A histidine on one helix of the target, a DinB-like domain-containing protein from Bacillales, lay amid a cluster of aromatic side chains from the starting design, a 70-residue minibinder with three helices. All structures and effects on binding described here came from a structure prediction model, and none was measured at the bench.

Target sequence: MLTTTVSELKVLLQSVPRSFLALNPNELVQPRMEGKWSRLQILGHLCDSALHNVSRFVQMQHQTEPLSITPYHQDQWVESQQYVSAPIEEVLNLWISLNQSVIRVLSSMPETGESATCVLPDGSVVTMEWLAQDYVQHLKHHLQQIFGEHHNLGTE

Starting binder sequence: MSKKELSIEEAFKKYQKVYREFPPDEDYWSFKRRFKNFLKQNGVSEEDVEDYWRQILDMLFLEFFLNDKQ

That histidine was His141, and the binder surrounded it with Tyr15 from helix 1, Phe22 from the following loop, Tyr28 and Phe31 from helix 2, and Leu57 from helix 3. Nearby, binder Lys32 and Asp58 formed salt bridges with target Asp134 and Lys140, respectively. Every substitution was made in the binder, and each variant was compared with the parent sequence, meaning the best design up to that point.

Trp29Leu, in helix 2, lowered predicted affinity and was not kept. The tryptophan had rested against target Ile69, Leu120, Pro121, Leu131 and Asp134, also hydrogen bonding to the aspartate. With leucine, the binder could not be placed reliably. The smaller side chain probably could not span this largely hydrophobic patch, and it had no hydrogen bond donor.

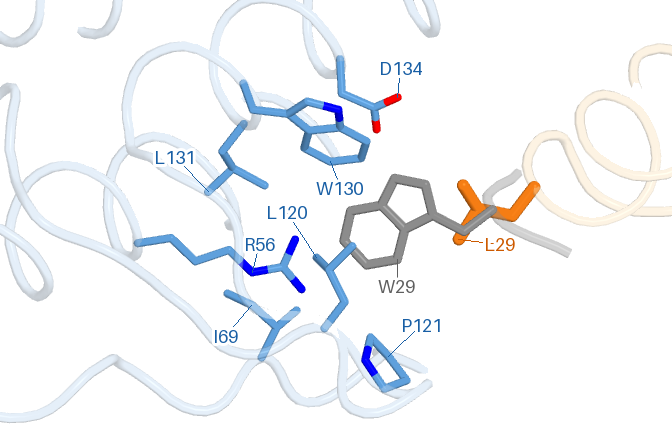
Trp29Leu, with the old side chain in gray, the new one in orange, and target residues, including Ile69, Leu120, Pro121 and Asp134, in blue. Each close-up shows one of several predicted models, with close polar atoms joined by dashes; only those that persist from model to model count as bonds in the text.

Asp25Leu, in the loop between helices 1 and 2, left predicted affinity about level, so the parent sequence stood. The aspartate had made no consistent contact, and leucine only grazed target Trp37 and Asp75, apparently burying too little surface to matter. Elsewhere, binder Phe61 lost its contact with target Lys140.

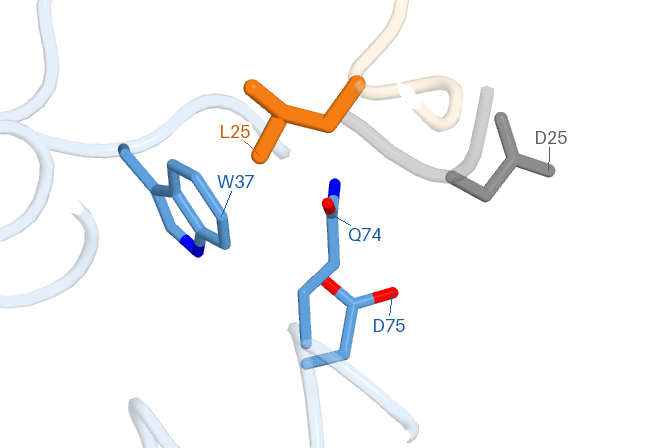
Asp25Leu near target Trp37, Gln74 and Asp75, with the old binder laid onto the new pose.

The calculation strongly disfavored Tyr28Val/Leu57Lys, and the pair was dropped. Both original residues had pressed against target Gln137 and His141, with the tyrosine also reaching His138 and the leucine Lys140. The variant had no dependable binding geometry. Losing the ring or bringing a positive charge beside target Lys140 could each have been responsible.

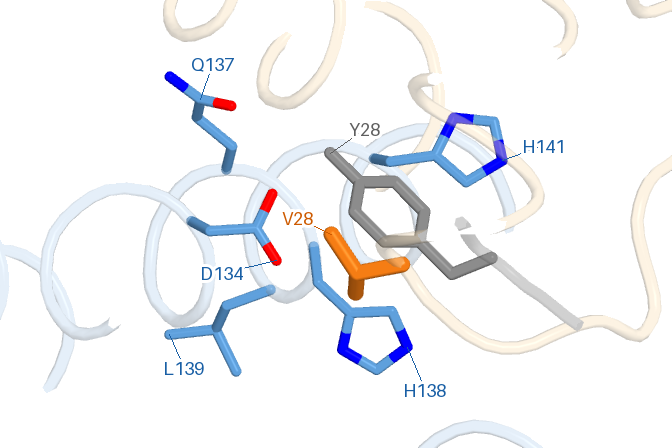
Tyr28Val near target Gln137, His138 and His141, with the variant laid onto the earlier design's pose.

Lys69Arg, at the end of helix 3, made no appreciable difference to predicted affinity and was not adopted. Lysine had touched target Ser19, whereas arginine found no lasting partner, which suggested that this peripheral contact contributed little.

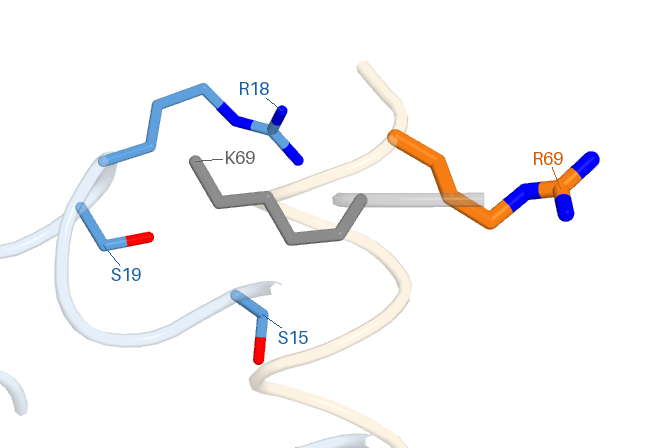
Lys69Arg beside target Ser15, Arg18 and Ser19.

With Glu50Met, predicted affinity fell sharply, and the parent sequence was retained. The glutamate, in helix 3, had lain against target Trp130, and the variant gave no trustworthy arrangement of the complex. Methionine often suits an aromatic neighbor, so that packing contact alone did not explain the loss.

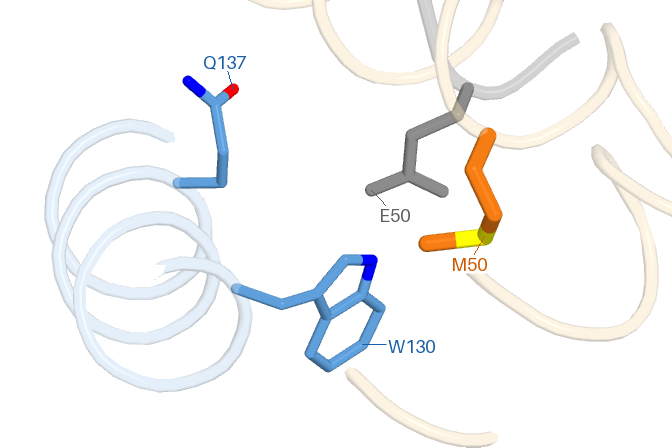
Glu50Met with target Trp130 and Gln137.

Glu21Arg/Tyr28Asn was heavily disfavored by the calculation and was discarded. Binder Glu21, in helix 1, had formed a salt bridge with target Arg32, while binder Tyr28 had covered target Gln137, His138 and His141. The variant's placement was uncertain. Charge reversal may have hurt, as may the loss of the tyrosine ring, but neither substitution was tested alone.

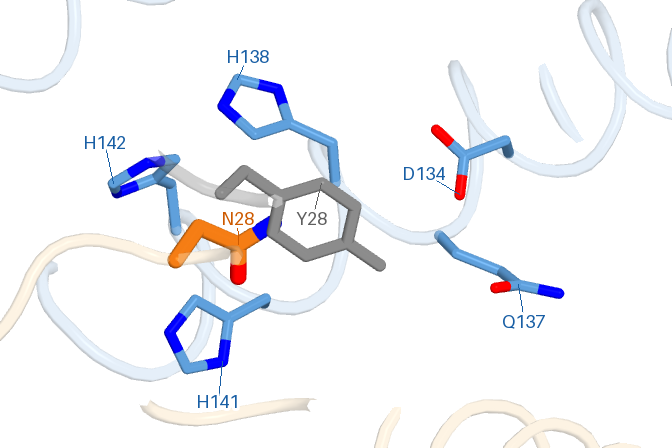
Tyr28Asn among target Asp134, Gln137, His138, His141 and His142.

Arg33His/Phe64Ser came out roughly even in predicted affinity and was not carried forward. In helix 2, the histidine gave up the arginine's salt bridge to target Asp122. In helix 3, the phenylalanine's contacts with target Gln144, Gly148 and His151 gave way to serine against Phe147, and binder Phe65 picked up target Ser19. Neither original side chain seemed essential, although the new contacts may have compensated.

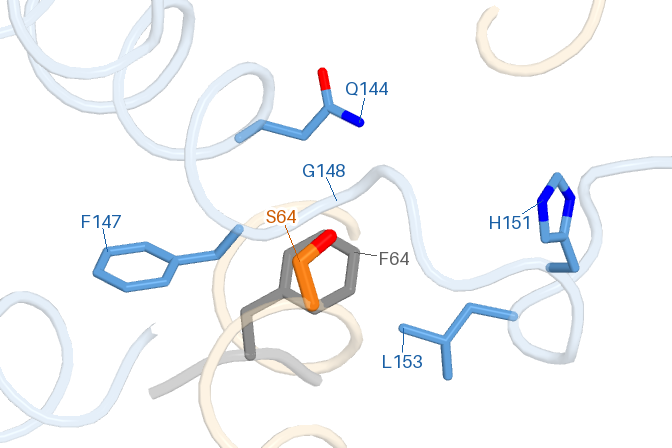
Phe64Ser near target Gln144, Phe147, Gly148 and His151.

The calculation was essentially indifferent to Phe65Trp, leaving the parent sequence in place. This helix 3 phenylalanine had leaned on target Val16 and Leu143, while the larger tryptophan made no persistent contact. The end of the helix again appeared tolerant of change.

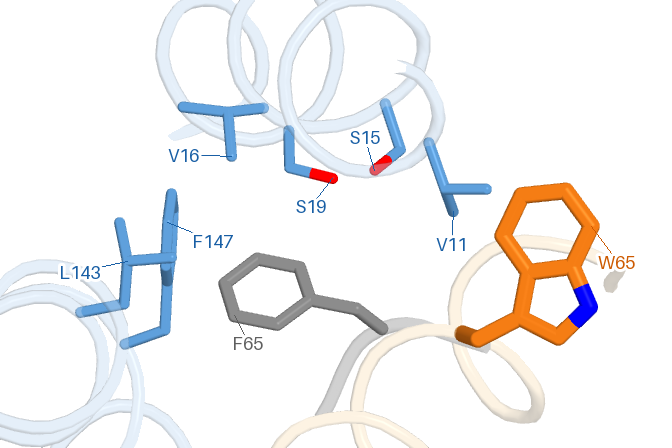
Phe65Trp with target residues including Val16, Ser19, Leu143 and Phe147.

Phe22Gly raised predicted affinity, and this variant became the parent sequence. The loop phenylalanine had touched target His141 and made a backbone hydrogen bond to target Lys36, yet glycine held neither interaction. The contacts therefore did not account for the gain. Possibly a smaller, more flexible residue let the neighboring helices settle better against the target.

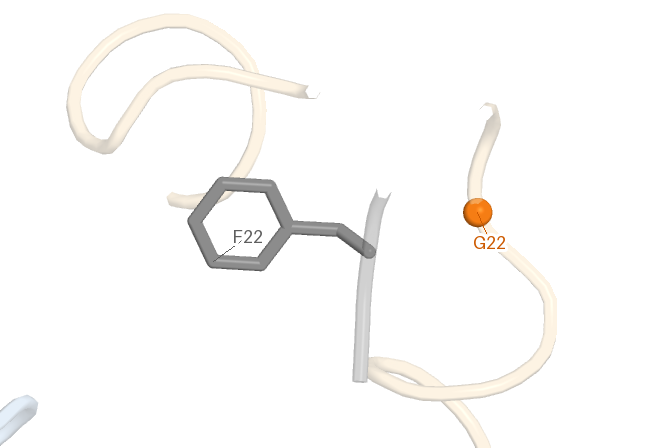
Phe22Gly, with the old binder laid onto the new pose and no target residue close enough to be drawn.

Predicted affinity fell with Glu26Asn, in the same loop, and glutamate was retained. Where glutamate had only brushed target Gln74, asparagine made a backbone hydrogen bond to it. However, the binder shifted, and its Trp29 lost packing against target Asp134 while its Arg33 lost the salt bridge to target Asp122. These losses may have outweighed both the new bond and the relief of a like-charge approach between binder Asp25 and target Asp75.

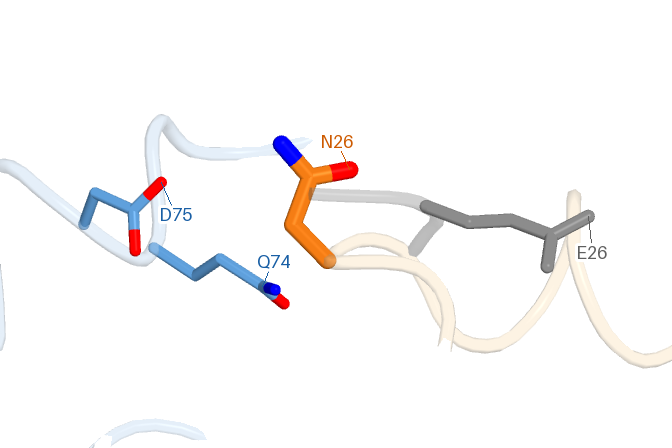
Glu26Asn beside target Gln74 and Asp75.

Asp27Asn/Glu50Lys was disfavored by the calculation and set aside. Loop position 27 skimmed target Gln74 with either residue. Binder Glu50, which in this parent both packed against and hydrogen bonded to target Trp130, lost that partner on becoming lysine. Packing of binder Trp29 on target Asp134 and of binder Phe65 on target Phe147 also disappeared, although binder Arg20 gained a salt bridge to target Glu149. Together with Glu50Met, this suggested a preference for glutamate, but Asp27Asn could have contributed.

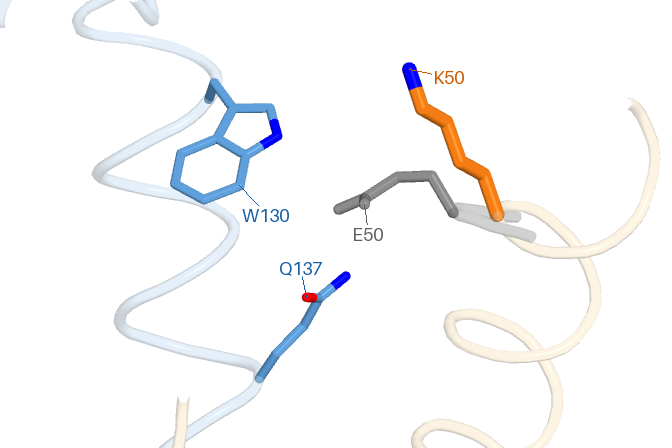
Glu50Lys with target Trp130 and Gln137.

Glu26Pro reduced predicted affinity and was rejected. Proline, like glutamate, scarcely reached target Gln74. Binder Asp25 moved from near target Asp75 to form a salt bridge with target Arg32 and a hydrogen bond to the backbone of target Trp37. As with asparagine, though, binder Trp29 stopped packing on target Asp134 and binder Arg33 parted from target Asp122, so reshaping the loop may have unsettled helix 2.

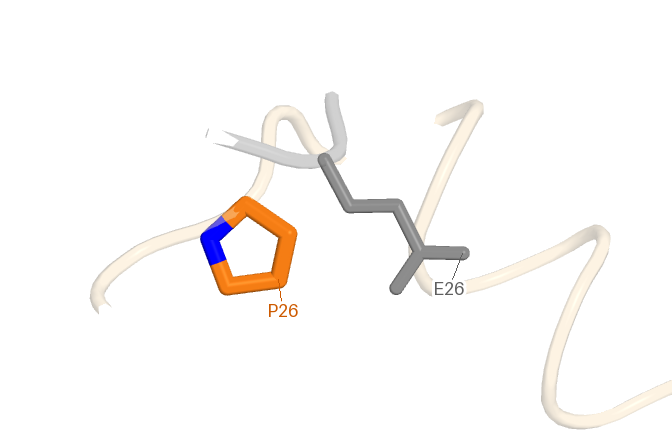
Glu26Pro, with no target residue near enough to be drawn.

Leu60Gln, in helix 3, brought a fall in predicted affinity, so leucine stayed. Both side chains lay against target Gln144, but the variant lost the hydrogen bond between binder Glu50 and target Trp130. A polar amide was probably costlier to bury here than a hydrocarbon.

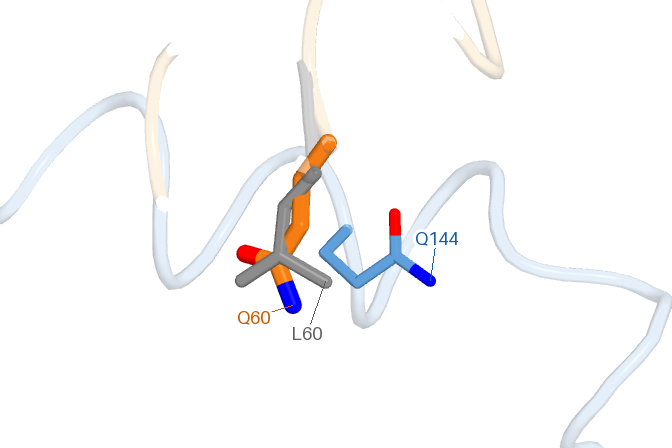
Leu60Gln against target Gln144.

The calculation favored Phe12Tyr/Tyr19Leu, and both helix 1 substitutions entered the parent sequence. Binder Phe12 had lacked a stable contact, whereas tyrosine packed against target Gln144 and hydrogen bonded to it. At position 19, leucine gave up a hydrogen bond to target Gln145 but kept the packing on His141 and Gln145 and added Gln144. Binder Tyr15 also reached that glutamine, binder Pro24 met target Gly35, and the backbone of binder Gly22 bonded to target Lys36. In exchange, binder Arg33, Glu50 and Trp53 lost polar links to target Asp122, Trp130 and Gln137, respectively. Closer enclosure of target Gln144 plausibly explained the gain, though neither substitution could be credited alone.

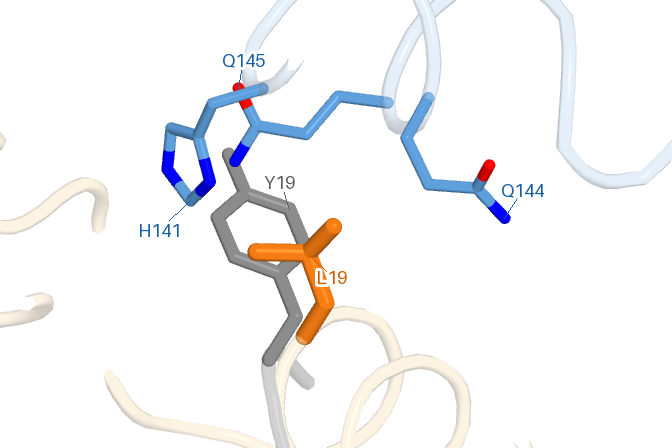
Tyr19Leu near target His141, Gln144 and Gln145, with the old binder laid onto the new pose.

Phe31Gln sent predicted affinity down steeply and was not kept. The helix 2 phenylalanine had packed against target His141, and glutamine hydrogen bonded to it instead. Binder Tyr15 lost its packing on that histidine, while binder Tyr12 lost its hydrogen bond to target Gln144 and binder Leu19 its packing there. New contacts from binder Gln16, Tyr28 and Phe65 evidently did not make up for the disturbed aromatic cluster.

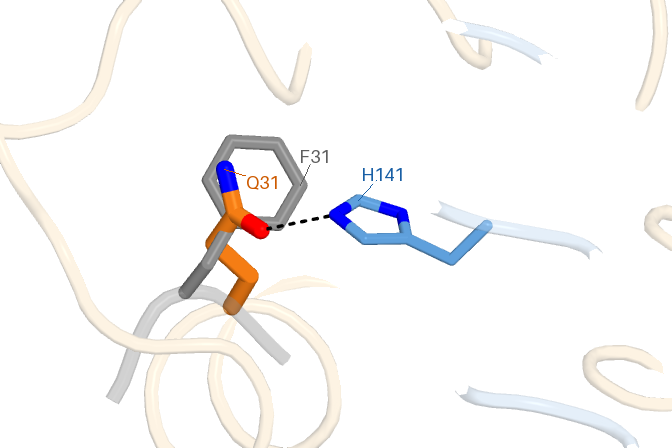
Phe31Gln beside target His141.

With Glu26Gln, predicted affinity rose, and the substitution joined the parent sequence. Both residues made only glancing contact with target Gln74, so the contacts offered no explanation. Glutamine may have helped by removing a negative charge near target Asp75 while preserving the length and backbone preferences of glutamate, which asparagine and proline had not done in an earlier parent.

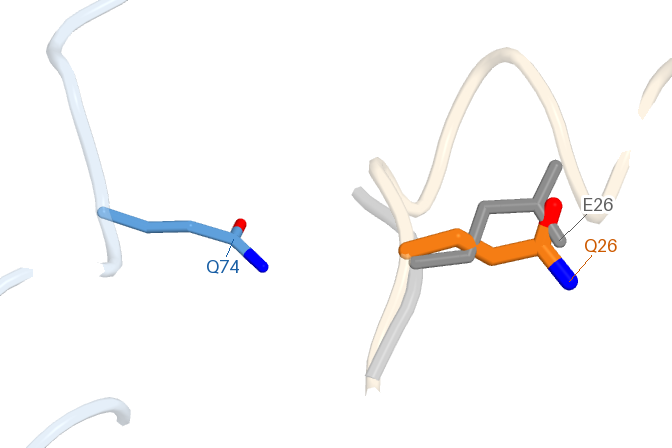
Glu26Gln beside target Gln74.

Phe31Met was strongly disfavored by the calculation, and phenylalanine remained. Methionine still lay against target His141, and binder Pro24 even gained a contact with target Lys36, so the contacts did not reveal the cause. Since polar and nonpolar replacements had both fared badly, the position seemed to need the flat, rigid shape of an aromatic ring.

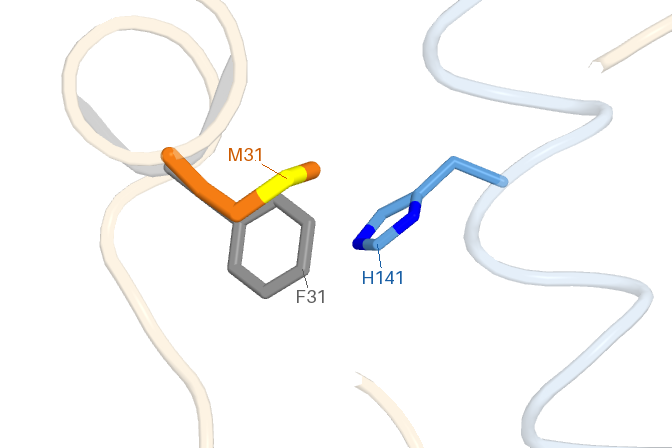
Phe31Met against target His141.

Glu63Arg, in helix 3, left predicted affinity much as it was and was not adopted. Glutamate had just reached target Asn152, and arginine had no regular partner. Charge apparently mattered little at this edge of the interface.

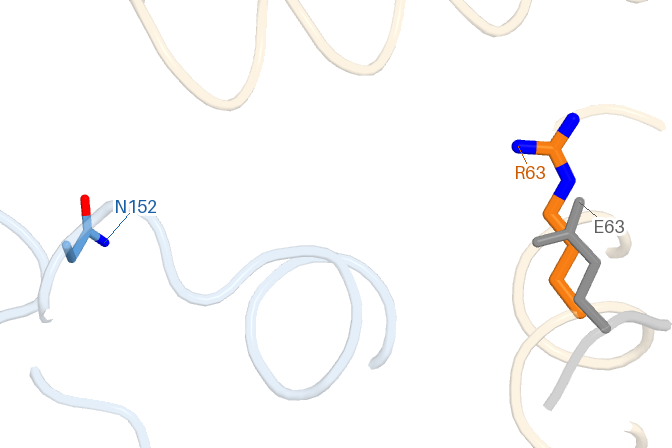
Glu63Arg near target Asn152.

Leu60Phe was about neutral in the calculation, and the parent sequence was unchanged. Leucine by then contacted target Leu143, Gln144 and Phe147. Phenylalanine covered target Gln144, Phe147 and Gly148, and binder Phe65 also gained contact with Phe147. Set beside Leu60Gln, this suggested that hydrophobic character counted for more here than exact shape.

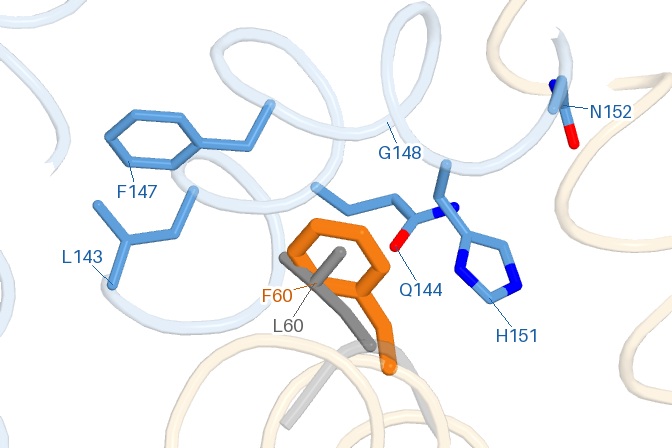
Leu60Phe among target residues including Leu143, Gln144, Phe147 and Gly148.

The best design overall carried Phe12Tyr/Tyr19Leu/Phe22Gly/Glu26Gln. The calculation favored it over the starting design by a wide margin, and its interface was predicted with confidence.

Final binder sequence: MSKKELSIEEAYKKYQKVLREGPPDQDYWSFKRRFKNFLKQNGVSEEDVEDYWRQILDMLFLEFFLNDKQ

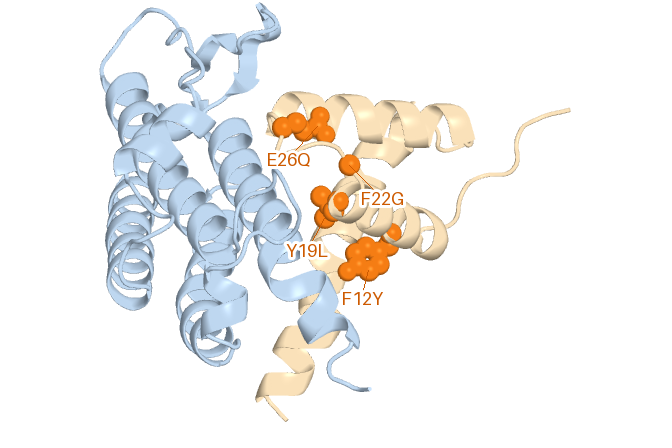
The whole final complex, with the target in pale blue, the binder in pale orange, and the side chains that differ from the start as orange spheres.

Taken together, the predictions favored a binder that enclosed target His141 in aromatic and aliphatic side chains, supplied here by Tyr15, Leu19, Tyr28, Phe31 and Leu57, with the clearest evidence for a ring at position 31. On one side, they favored binder Trp29, a large ring spread over target Ile69, Leu120 and Pro121 and hydrogen bonded to Asp134. On the other, the preferred design met target Gln144 with a hydrogen-bonding tyrosine at binder position 12 and a hydrophobic residue at position 60, where leucine and phenylalanine served about equally. The salt bridges from binder Lys32 and Asp58 to target Asp134 and Lys140 persisted but were never tested by substitution. In the binder's loop, glycine at 22 and glutamine at 26 were preferred, for reasons the contacts left open.

The predictions argued against replacing the rings at binder positions 29 and 31, and probably 28, which was changed only in double substitutions. They also disfavored glutamine at 60, asparagine or proline at 26, and the replacements tried for Glu50, even though that residue was not among the final contacts. Substitutions near the end of helix 3 made little difference, and a new hydrogen bond did not raise predicted affinity when it came with lost packing around target His141 or Asp134.